Designing a nanobody against a bacterial antibiotic biosynthesis monooxygenase

The target is a bacterial protein annotated as an antibiotic biosynthesis monooxygenase, possibly one domain of it. The binder is a nanobody, with binding loops CDR1, CDR2 and CDR3.

Target sequence: MTVITAVLEAHPGREAELETELRKLVAQVAQEPGALEYTLHRAPDHASRFYFYERYRDQAAVDAHWATPYFKHFLDCVPELCATPPVVKFYESLSAIHEHRRA

Starting nanobody: QVQLVESGGGLVQAGGSLRLSCAASGYTFSTFYMGWFRQAPGKEREGVAAMFAGGSPPLYADSVKGRFTISRDKGKNTVYLQMDSLKPEDTATYYCAAIFTSGGRLTKEQWGQGTQVTVSS

Here is the predicted structure of the unmutated complex.
Amino acid sequence: MTVITAVLEAHPGREAELETELRKLVAQVAQEPGALEYTLHRAPDHASRFYFYERYRDQAAVDAHWATPYFKHFLDCVPELCATPPVVKFYESLSAIHEHRRA
Amino acid sequence: QVQLVESGGGLVQAGGSLRLSCAASGYTFSTFYMGWFRQAPGKEREGVAAMFAGGSPPLYADSVKGRFTISRDKGKNTVYLQMDSLKPEDTATYYCAAIFTSGGRLTKEQWGQGTQVTVSS
């Protein structure tokens, strides 16, 4: 179980374009069998700041994700759309709850 | 055990130049993502410049674009940051960070201990 977080900052004026590309990426990742969660967030007080929480079955699933043509295409867009280099961090899950069931 | 070692920091007058180096030592991996981050006292660490493997263009923070150039030594797992037209606002501790690949597997992000750059007016 591998967790990755990524923070992306949009170039001023390119927030909507970056969001469009990130939403497209989410839709494509939905087809990856080893991607267990791939959640896109926006900072509520920073329209330009986006945050990914990503969870993969194992390291092979991470490697497969990063090797896809659509992820490589997304990387080609990043210099134009992002104001700073993305910050990427890896985590190992230690403990979690199950999603609470709706009564 | 990959270690990242930054060098080339120092004191320089405004308008001057410095070249930072970041060398990977220890167990040898191919570089997937490598870049420079900086932190001034009392401020958040921010990205400065980065490169991905695979030929994608380098990324730069808007505040340094046109003044800083990231480059890579193909034989030595070393990345450089050429810093030209330095301003007092560039004063910070500069950190190298990288994600490596070995046998198709990615490592977690690795960080150096940092090198000080001070730009005096």
């Amino acid at each position: 179980m591998t967790v990755i977080t990524a923070v992306l900052e949009a170039h001023p004026g390119r927030e909507a374009e970056l969001e469009t590309e990130l939403r497209k990426l989410v839709a494509q990742v939905a087809q990856e069998p080893g991607a267990l969660e791939y959640t896109l967030h926006r900072a509520p007080d920073h329209a330009s700041r986006f945050y990914f929480y990503e969870r993969y079955r194992d390291q092979a699933a991470v490697d497969a994700h990063w090797a896809t043509p659509y992820f490589k295409h997304f990387l080609d867009c990043v210099p134009e759309l992002c104001a700073t280099p993305p910050v990427v961090k890896f985590y190992e899950s230690l403990s979690a709850i199950h999603e609470h069931r709706r009564a | 055990q990959v270690q990242l070692v930054e060098s080339g920091g120092g004191l320089v007058q405004a308008g001057g130049s410095l070249r930072l180096s970041c060398a990977a030592s220890g167990y040898t991996f191919s570089t997937f993502y490598m870049g420079w981050f900086r932190q001034a006292p009392g401020k958040e660490r921010e990205g400065v410049a980065a490169m991905f493997a695979g030929g994608s263009p380098p990324l730069y923070a808007d505040s340094v674009k046109g003044r800083f150039t990231i480059s890579r030594d193909k034989g030595k797992n070393t990345v450089y940051l050429q810093m030209d037209s330095l301003k007092p606002e560039d004063t910070a501790t500069y950190y190298c960070a990288a994600i490596f690949t070995s046998g198709g597997r990615l490592t977690k992000e690795q960080w150096g201990q940092g090198t000080q750059v001070t730009v005096s007016s």

The site on the target spans helical residues from Gln59 to Glu80, a loop from Cys82 to Pro86, a strand from Val88 to Phe90, and a second loop at His11 and Pro12. Numbering is sequential along each chain and follows no antibody scheme. Every structure and outcome here comes from computation, not experiment. Each round mutates the current lead, initially the starting nanobody, and is compared with it.

1. What would you expect from changing leucine 106 to isoleucine in CDR3? Prediction: Expect much stronger binding. Both residues hydrogen-bond through the backbone to the target's Gln59 and Asp63 and rest against its Trp66, so these contacts do not explain the gain. Isoleucine branches closer to the backbone and may steady the loop. This variant becomes the current lead.

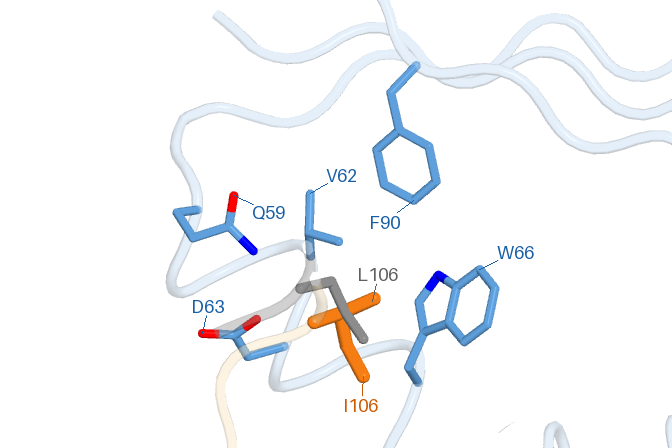
Leucine 106 to isoleucine near the target's Gln59, Asp63 and Trp66, with the old side chain gray, the new one orange and target residues blue. In every panel, a dashed line is a polar contact in that particular model; the description keeps to bonds found in a majority of the models.

2. What is the combined impact of tyrosine 33 to arginine, phenylalanine 52 to isoleucine and leucine 59 to asparagine? Prediction: Binding strength falls sharply. In the lead, Tyr33 hydrogen-bonds to the backbone of the target's Pro86, while Phe52 and Leu59 cover its Val78 and Pro79. The variant has no reliable placement. Polar asparagine may suit that greasy patch poorly, but the three effects cannot be separated.

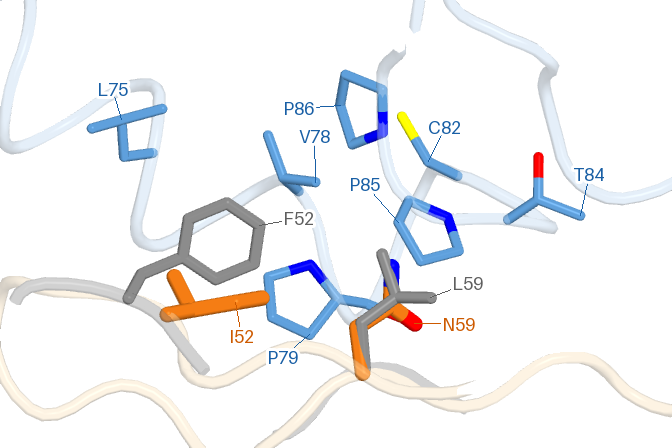
Leucine 59 to asparagine and phenylalanine 52 to isoleucine, overlaid on the earlier pose near the target's Val78, Pro79 and Pro85.

3. How is binding affected by phenylalanine 32 to leucine, glycine 54 to leucine and isoleucine 106 to leucine? Prediction: Very negatively. The lead's Phe32 lies against the target's Trp66, Phe71 and Leu75, while Gly54 makes no lasting contact. The variant's position is uncertain. Undoing round 1 probably costs something, though the other two mutations may also contribute.

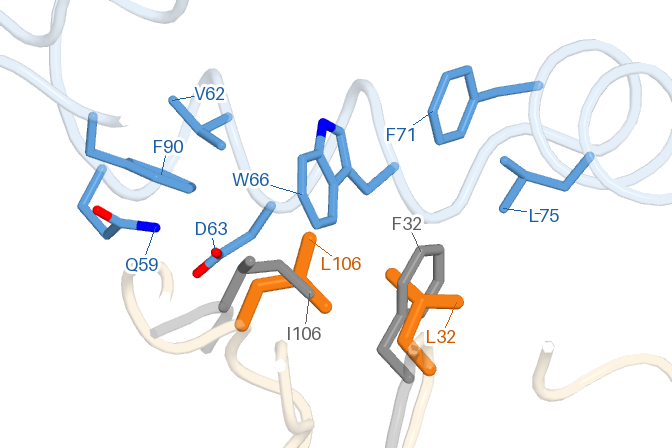
Isoleucine 106 to leucine and phenylalanine 32 to leucine beside the target's Trp66, Phe71 and Leu75.

4. Would lysine 108 to arginine make the binder better? Prediction: Probably not; it looks about the same. Both long, positively charged side chains lean on the target's Phe90, which may make them interchangeable. The binder's Glu109 gains contact with Phe90, while its Leu59 loses the target's Cys82. The lead keeps lysine.

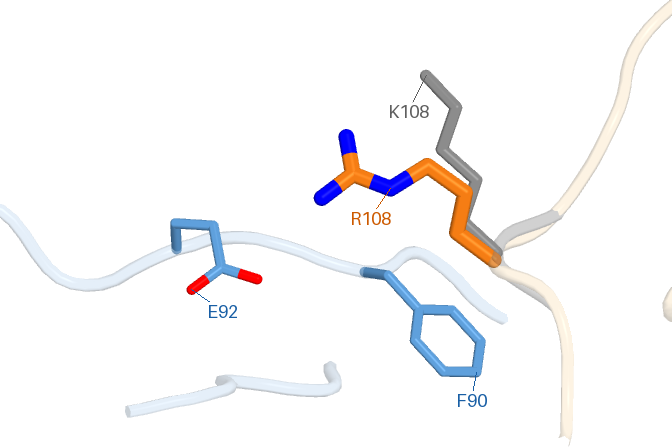
Lysine 108 to arginine beside the target's Phe90 and Glu92.

5. Can you change phenylalanine 52 to tyrosine without losing binding? Prediction: No, binding likely drops steeply. This CDR2 ring sits against the target's Val78 and Pro79, and with tyrosine no dependable complex emerges. The added hydroxyl may lack room or a hydrogen-bond partner on that nonpolar surface.

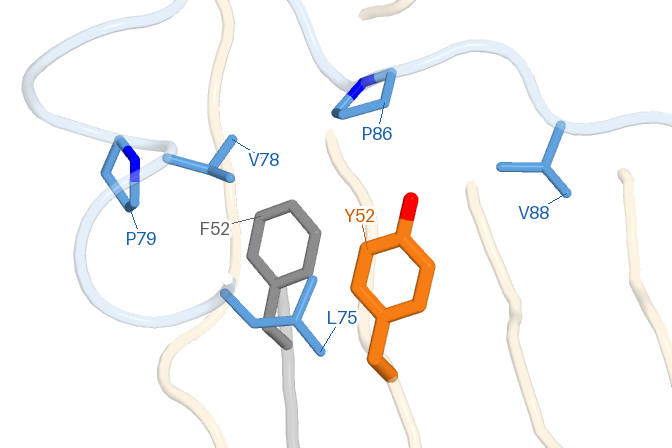
Phenylalanine 52 to tyrosine near the target's Leu75, Val78 and Pro79.

6. What would you expect from serine 56 to methionine? Prediction: Expect much weaker binding. Ser56, in CDR2, lies against the target's Asp76, whereas the methionine variant cannot be placed with confidence. A long, nonpolar side chain is plausibly a poor neighbor for a carboxylate.

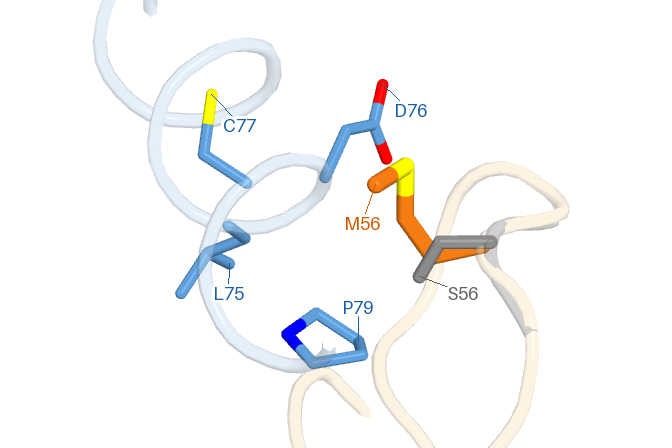
Serine 56 to methionine, overlaid on the earlier pose near the target's Asp76 and Pro79.

7. What is the impact of tyrosine 33 to tryptophan? Prediction: Binding strength decreases greatly. Tyr33, in CDR1, hydrogen-bonds to the backbone of the target's Pro86, and the variant finds no convincing fit. Tryptophan is bulkier and, like arginine in round 2, presents its hydrogen-bond donor differently, which may spoil that geometry.

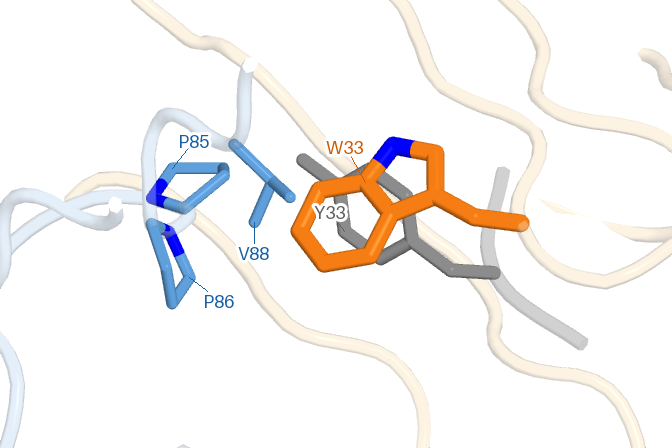
Tyrosine 33 to tryptophan beside the target's Pro85, Pro86 and Val88.

8. How is binding affected by proline 57 to tyrosine, leucine 59 to phenylalanine and isoleucine 99 to valine? Prediction: Very positively, and the pose shifts. Where Pro57 only grazed the target's Pro79, Tyr57 lies against both Asp76 and Pro79. Phe59 keeps leucine's contacts with the target's Val78, Pro79, Cys82 and Pro85, and trades Thr84 for Pro86. Aromatic rings often stack well on prolines, which may help here. In CDR3, Val99 meets the target's Phe90, whereas Ile99 met Trp66 and Val88. Elsewhere, the binder's Phe32 reaches Phe90, its Phe52 exchanges Val78 for Val88, and its Ser56 gains a backbone hydrogen bond to Asp76. Its Arg105 slips away from Gln59, and its Ile106 loses the bond to Asp63. No single mutation can take the credit, and all three enter the current lead.

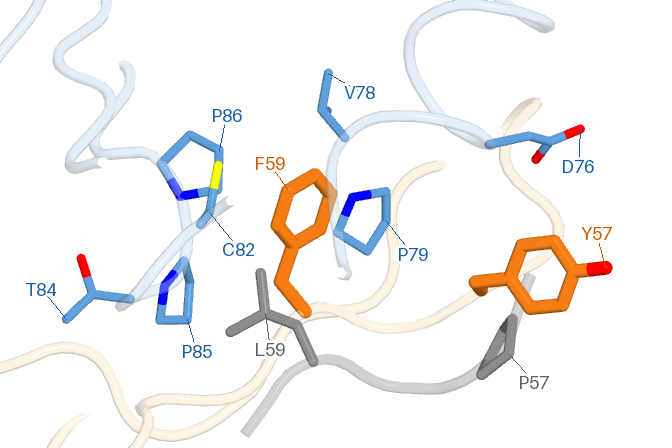
Leucine 59 to phenylalanine and proline 57 to tyrosine near the target's Asp76, Pro79, Pro85 and Pro86.

9. Would glycine 55 to valine make the binder better? Prediction: Probably not; it looks far worse. Gly55 only brushes the target's Leu75 and Asp76, yet with valine the complex becomes uncertain. CDR2 may need glycine's small size or backbone freedom here.

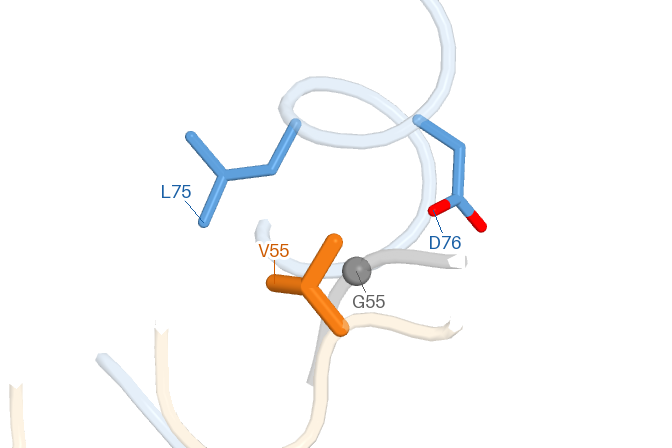
Glycine 55 to valine beside the target's Leu75 and Asp76.

10. Can you change phenylalanine 59 to leucine without losing binding? Prediction: No, binding likely falls a long way. The ring spans the target's Val78, Pro79, Cys82, Pro85 and Pro86, and the leucine variant has no trustworthy pose. Leucine served in earlier leads, so the shifted arrangement seems to depend on the broader side chain.

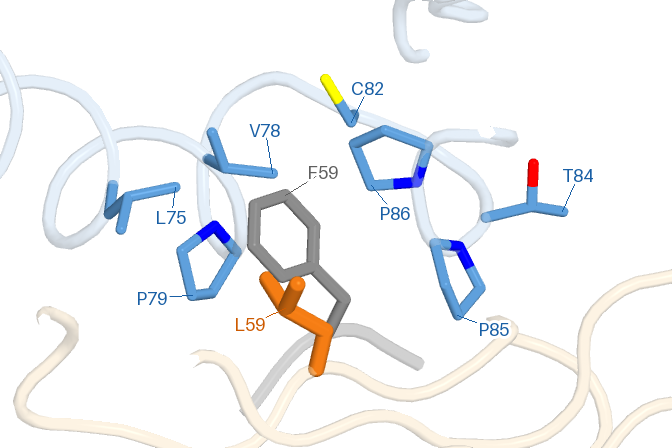
Phenylalanine 59 to leucine among the target's Val78, Pro79, Cys82, Pro85 and Pro86.

11. What would you expect from isoleucine 106 to leucine on its own? Prediction: Expect much weaker binding. Ile106 now rests against the target's Gln59 and Phe90. Leucine keeps both, and adds contact with Trp66 and a backbone hydrogen bond to Gln59. The contacts therefore do not explain the loss, but the preference matches round 1.

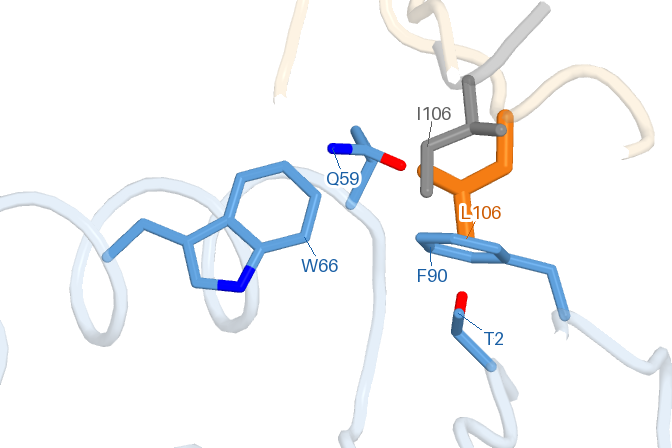
Isoleucine 106 to leucine near the target's Gln59, Trp66 and Phe90.

12. What is the impact of serine 56 to aspartate? Prediction: Binding strength drops heavily. Ser56 now hydrogen-bonds to the target's Asp76 through both backbone and side chain, while the variant has no settled position. Two neighboring negative charges probably repel. Taken with round 6, this suggests a need for something small, polar and uncharged.

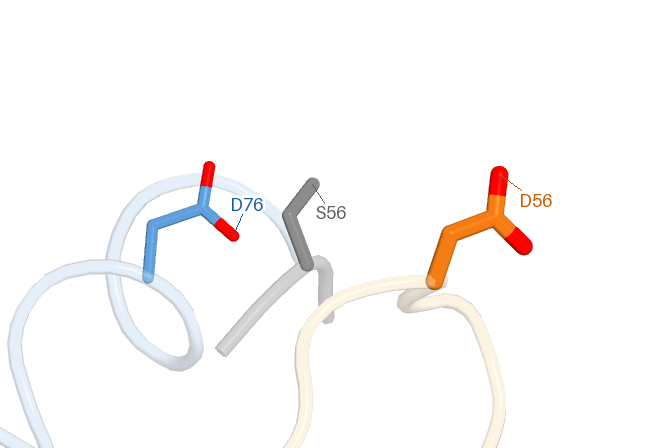
Serine 56 to aspartate beside the target's Asp76.

13. How is binding affected by phenylalanine 32 to tyrosine, glycine 54 to alanine and glycine 55 to asparagine? Prediction: Very negatively. Phe32 touches the target's Trp66 and Phe90, and the glycines skim its helix around Leu75 and Asp76. No reliable complex is found. A hydroxyl among the rings or crowding in CDR2 could each be responsible.

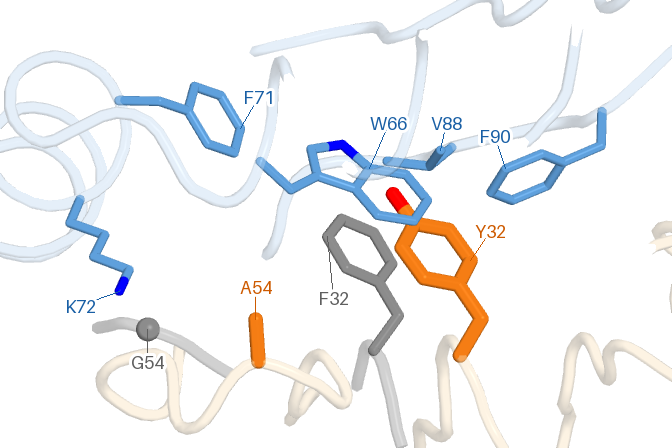
Phenylalanine 32 to tyrosine and glycine 54 to alanine near the target's Trp66, Lys72 and Phe90.

14. Would phenylalanine 59 to valine make the binder better? Prediction: Probably not; it looks much worse. Valine still reaches the target's Val78, Pro79 and Pro85, but misses Cys82 and Pro86. The binder's Phe32, Phe52 and Tyr57 also lose contact with Phe90, Val88 and Asp76, respectively. As with leucine, a smaller hydrophobic group appears unable to fill this patch.

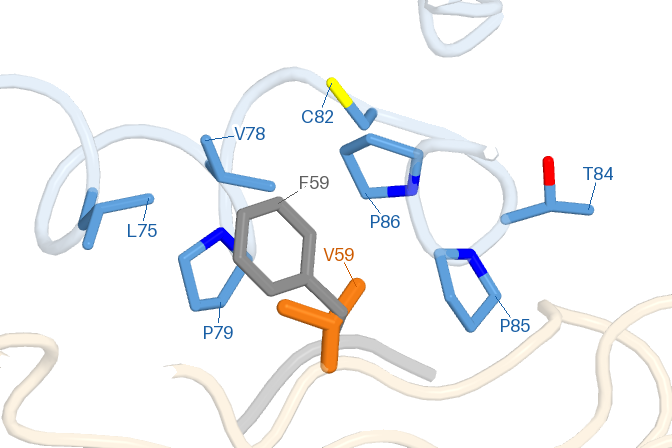
Phenylalanine 59 to valine among the target's Val78, Pro79, Cys82, Pro85 and Pro86.

15. Can you combine glycine 54 to isoleucine, tyrosine 57 to threonine and arginine 105 to tyrosine without losing binding? Prediction: No, binding likely drops sharply. Gly54 and Arg105 have only glancing contacts, while Tyr57 covers the target's Asp76 and Pro79. The variant's placement is unresolved. Losing that ring is a plausible cause, though none of the mutations is isolated.

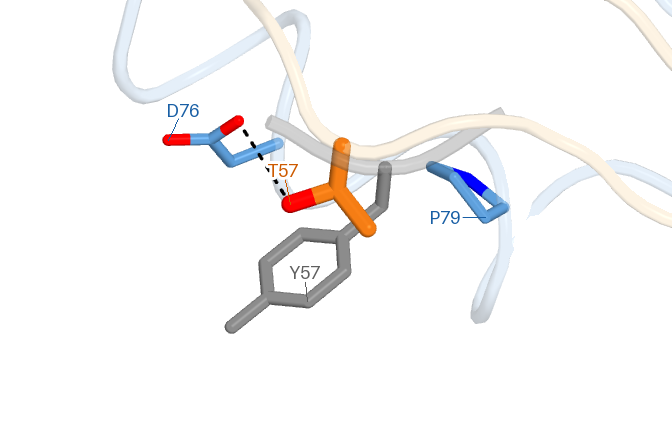
Tyrosine 57 to threonine beside the target's Asp76 and Pro79.

16. What would you expect from isoleucine 106 to methionine? Prediction: Expect far weaker binding. Isoleucine fits against the target's Gln59 and Phe90, but methionine yields no credible pose. Leucine and methionine are both hydrophobic and both lack a branch next to the backbone, so shape seems to matter here.

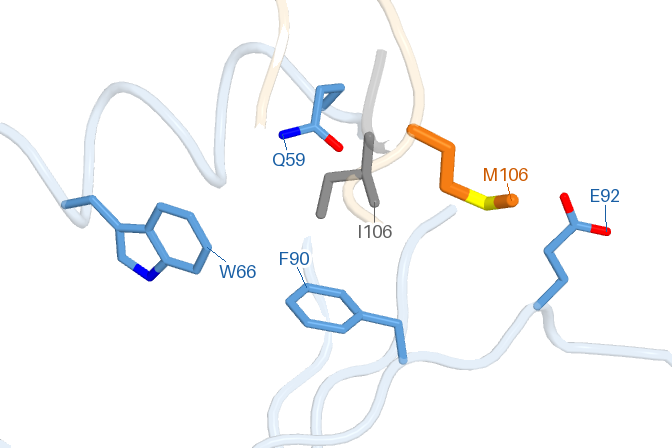
Isoleucine 106 to methionine near the target's Gln59, Trp66 and Phe90.

17. What is the impact of phenylalanine 32 to leucine alone? Prediction: Binding strength decreases greatly. Leucine still touches the target's Trp66 and Phe90, although the binder's Thr101 loses contact with Trp66. That small change hardly accounts for the drop, but a flat ring may fit these aromatic neighbors more closely.

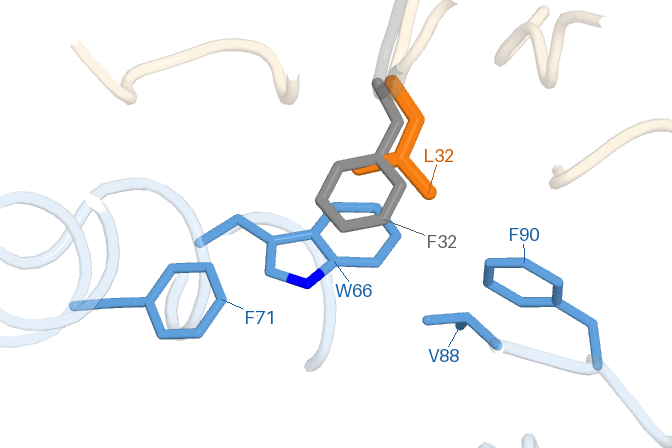
Phenylalanine 32 to leucine among the target's Trp66, Phe71 and Phe90.

18. How is binding affected by tyrosine 57 to lysine? Prediction: Very negatively. Lysine could in principle pair with the target's Asp76, yet it only grazes Asp76 and Pro79, which tyrosine covered. The binder's Phe32 trades Phe90 for Phe71 and its Phe59 gains Ala83 and Thr84, while its Ala50 and Phe52 lose Pro85 and Val88. A broad ring apparently serves better here than a complementary charge.

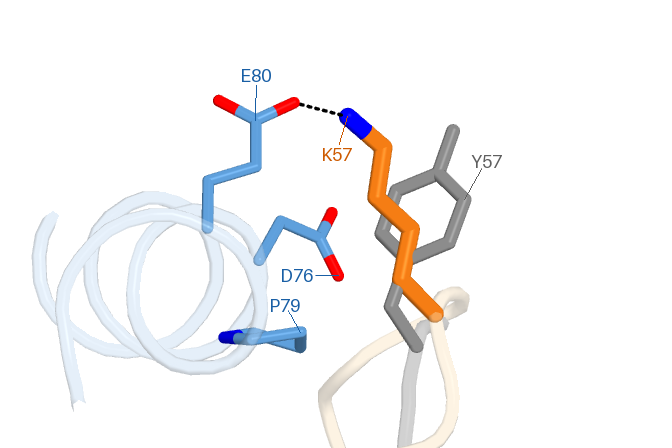
Tyrosine 57 to lysine near the target's Asp76, Pro79 and Glu80.

The best design overall comes from round 8 and carries proline 57 to tyrosine, leucine 59 to phenylalanine, isoleucine 99 to valine and leucine 106 to isoleucine. It is predicted to bind far better than the starting nanobody, with moderate confidence in the modelled interface.

Final nanobody: QVQLVESGGGLVQAGGSLRLSCAASGYTFSTFYMGWFRQAPGKEREGVAAMFAGGSYPFYADSVKGRFTISRDKGKNTVYLQMDSLKPEDTATYYCAAVFTSGGRITKEQWGQGTQVTVSS

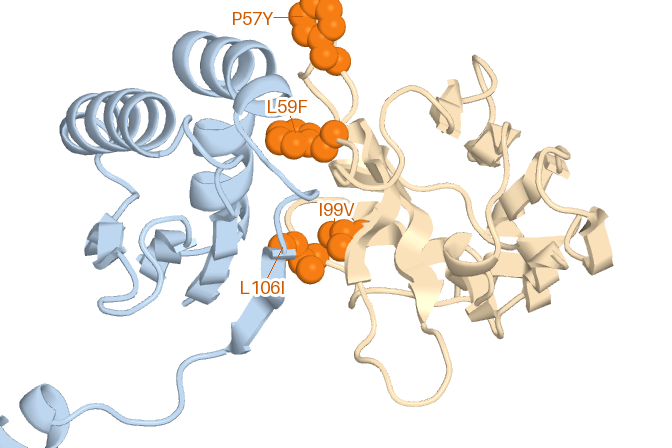
The whole final complex, with the target pale blue, the binder pale orange and side chains that differ from the start as orange spheres.

For this target, the predictions favor aromatic side chains on its nonpolar surfaces. On the binder, that means Phe59 across the target's Val78, Pro79, Cys82, Pro85 and Pro86, Tyr57 over its Asp76 and Pro79, Phe52 against its Leu75, Pro86 and Val88, and Phe32 against its Trp66 and Phe90. They also favor isoleucine at binder position 106 and a small, neutral serine at 56 to hydrogen-bond with the target's Asp76.

The binder's Val99 adds contact with the target's Phe90, its Asp62 hydrogen-bonds to His11 and Ala83, and its Glu109 forms a salt bridge with Lys89, though none is tested alone. Binder position 108 accepts lysine or arginine in the one comparison made.

The predictions argue against replacing the rings at binder positions 32, 57 and 59 with non-aromatic side chains, adding a hydroxyl at 52, placing bulk or negative charge at 56, or using leucine or methionine at 106. They also favor keeping the binder's Tyr33 and Gly55, and probably Gly54, although that one changes only alongside other mutations.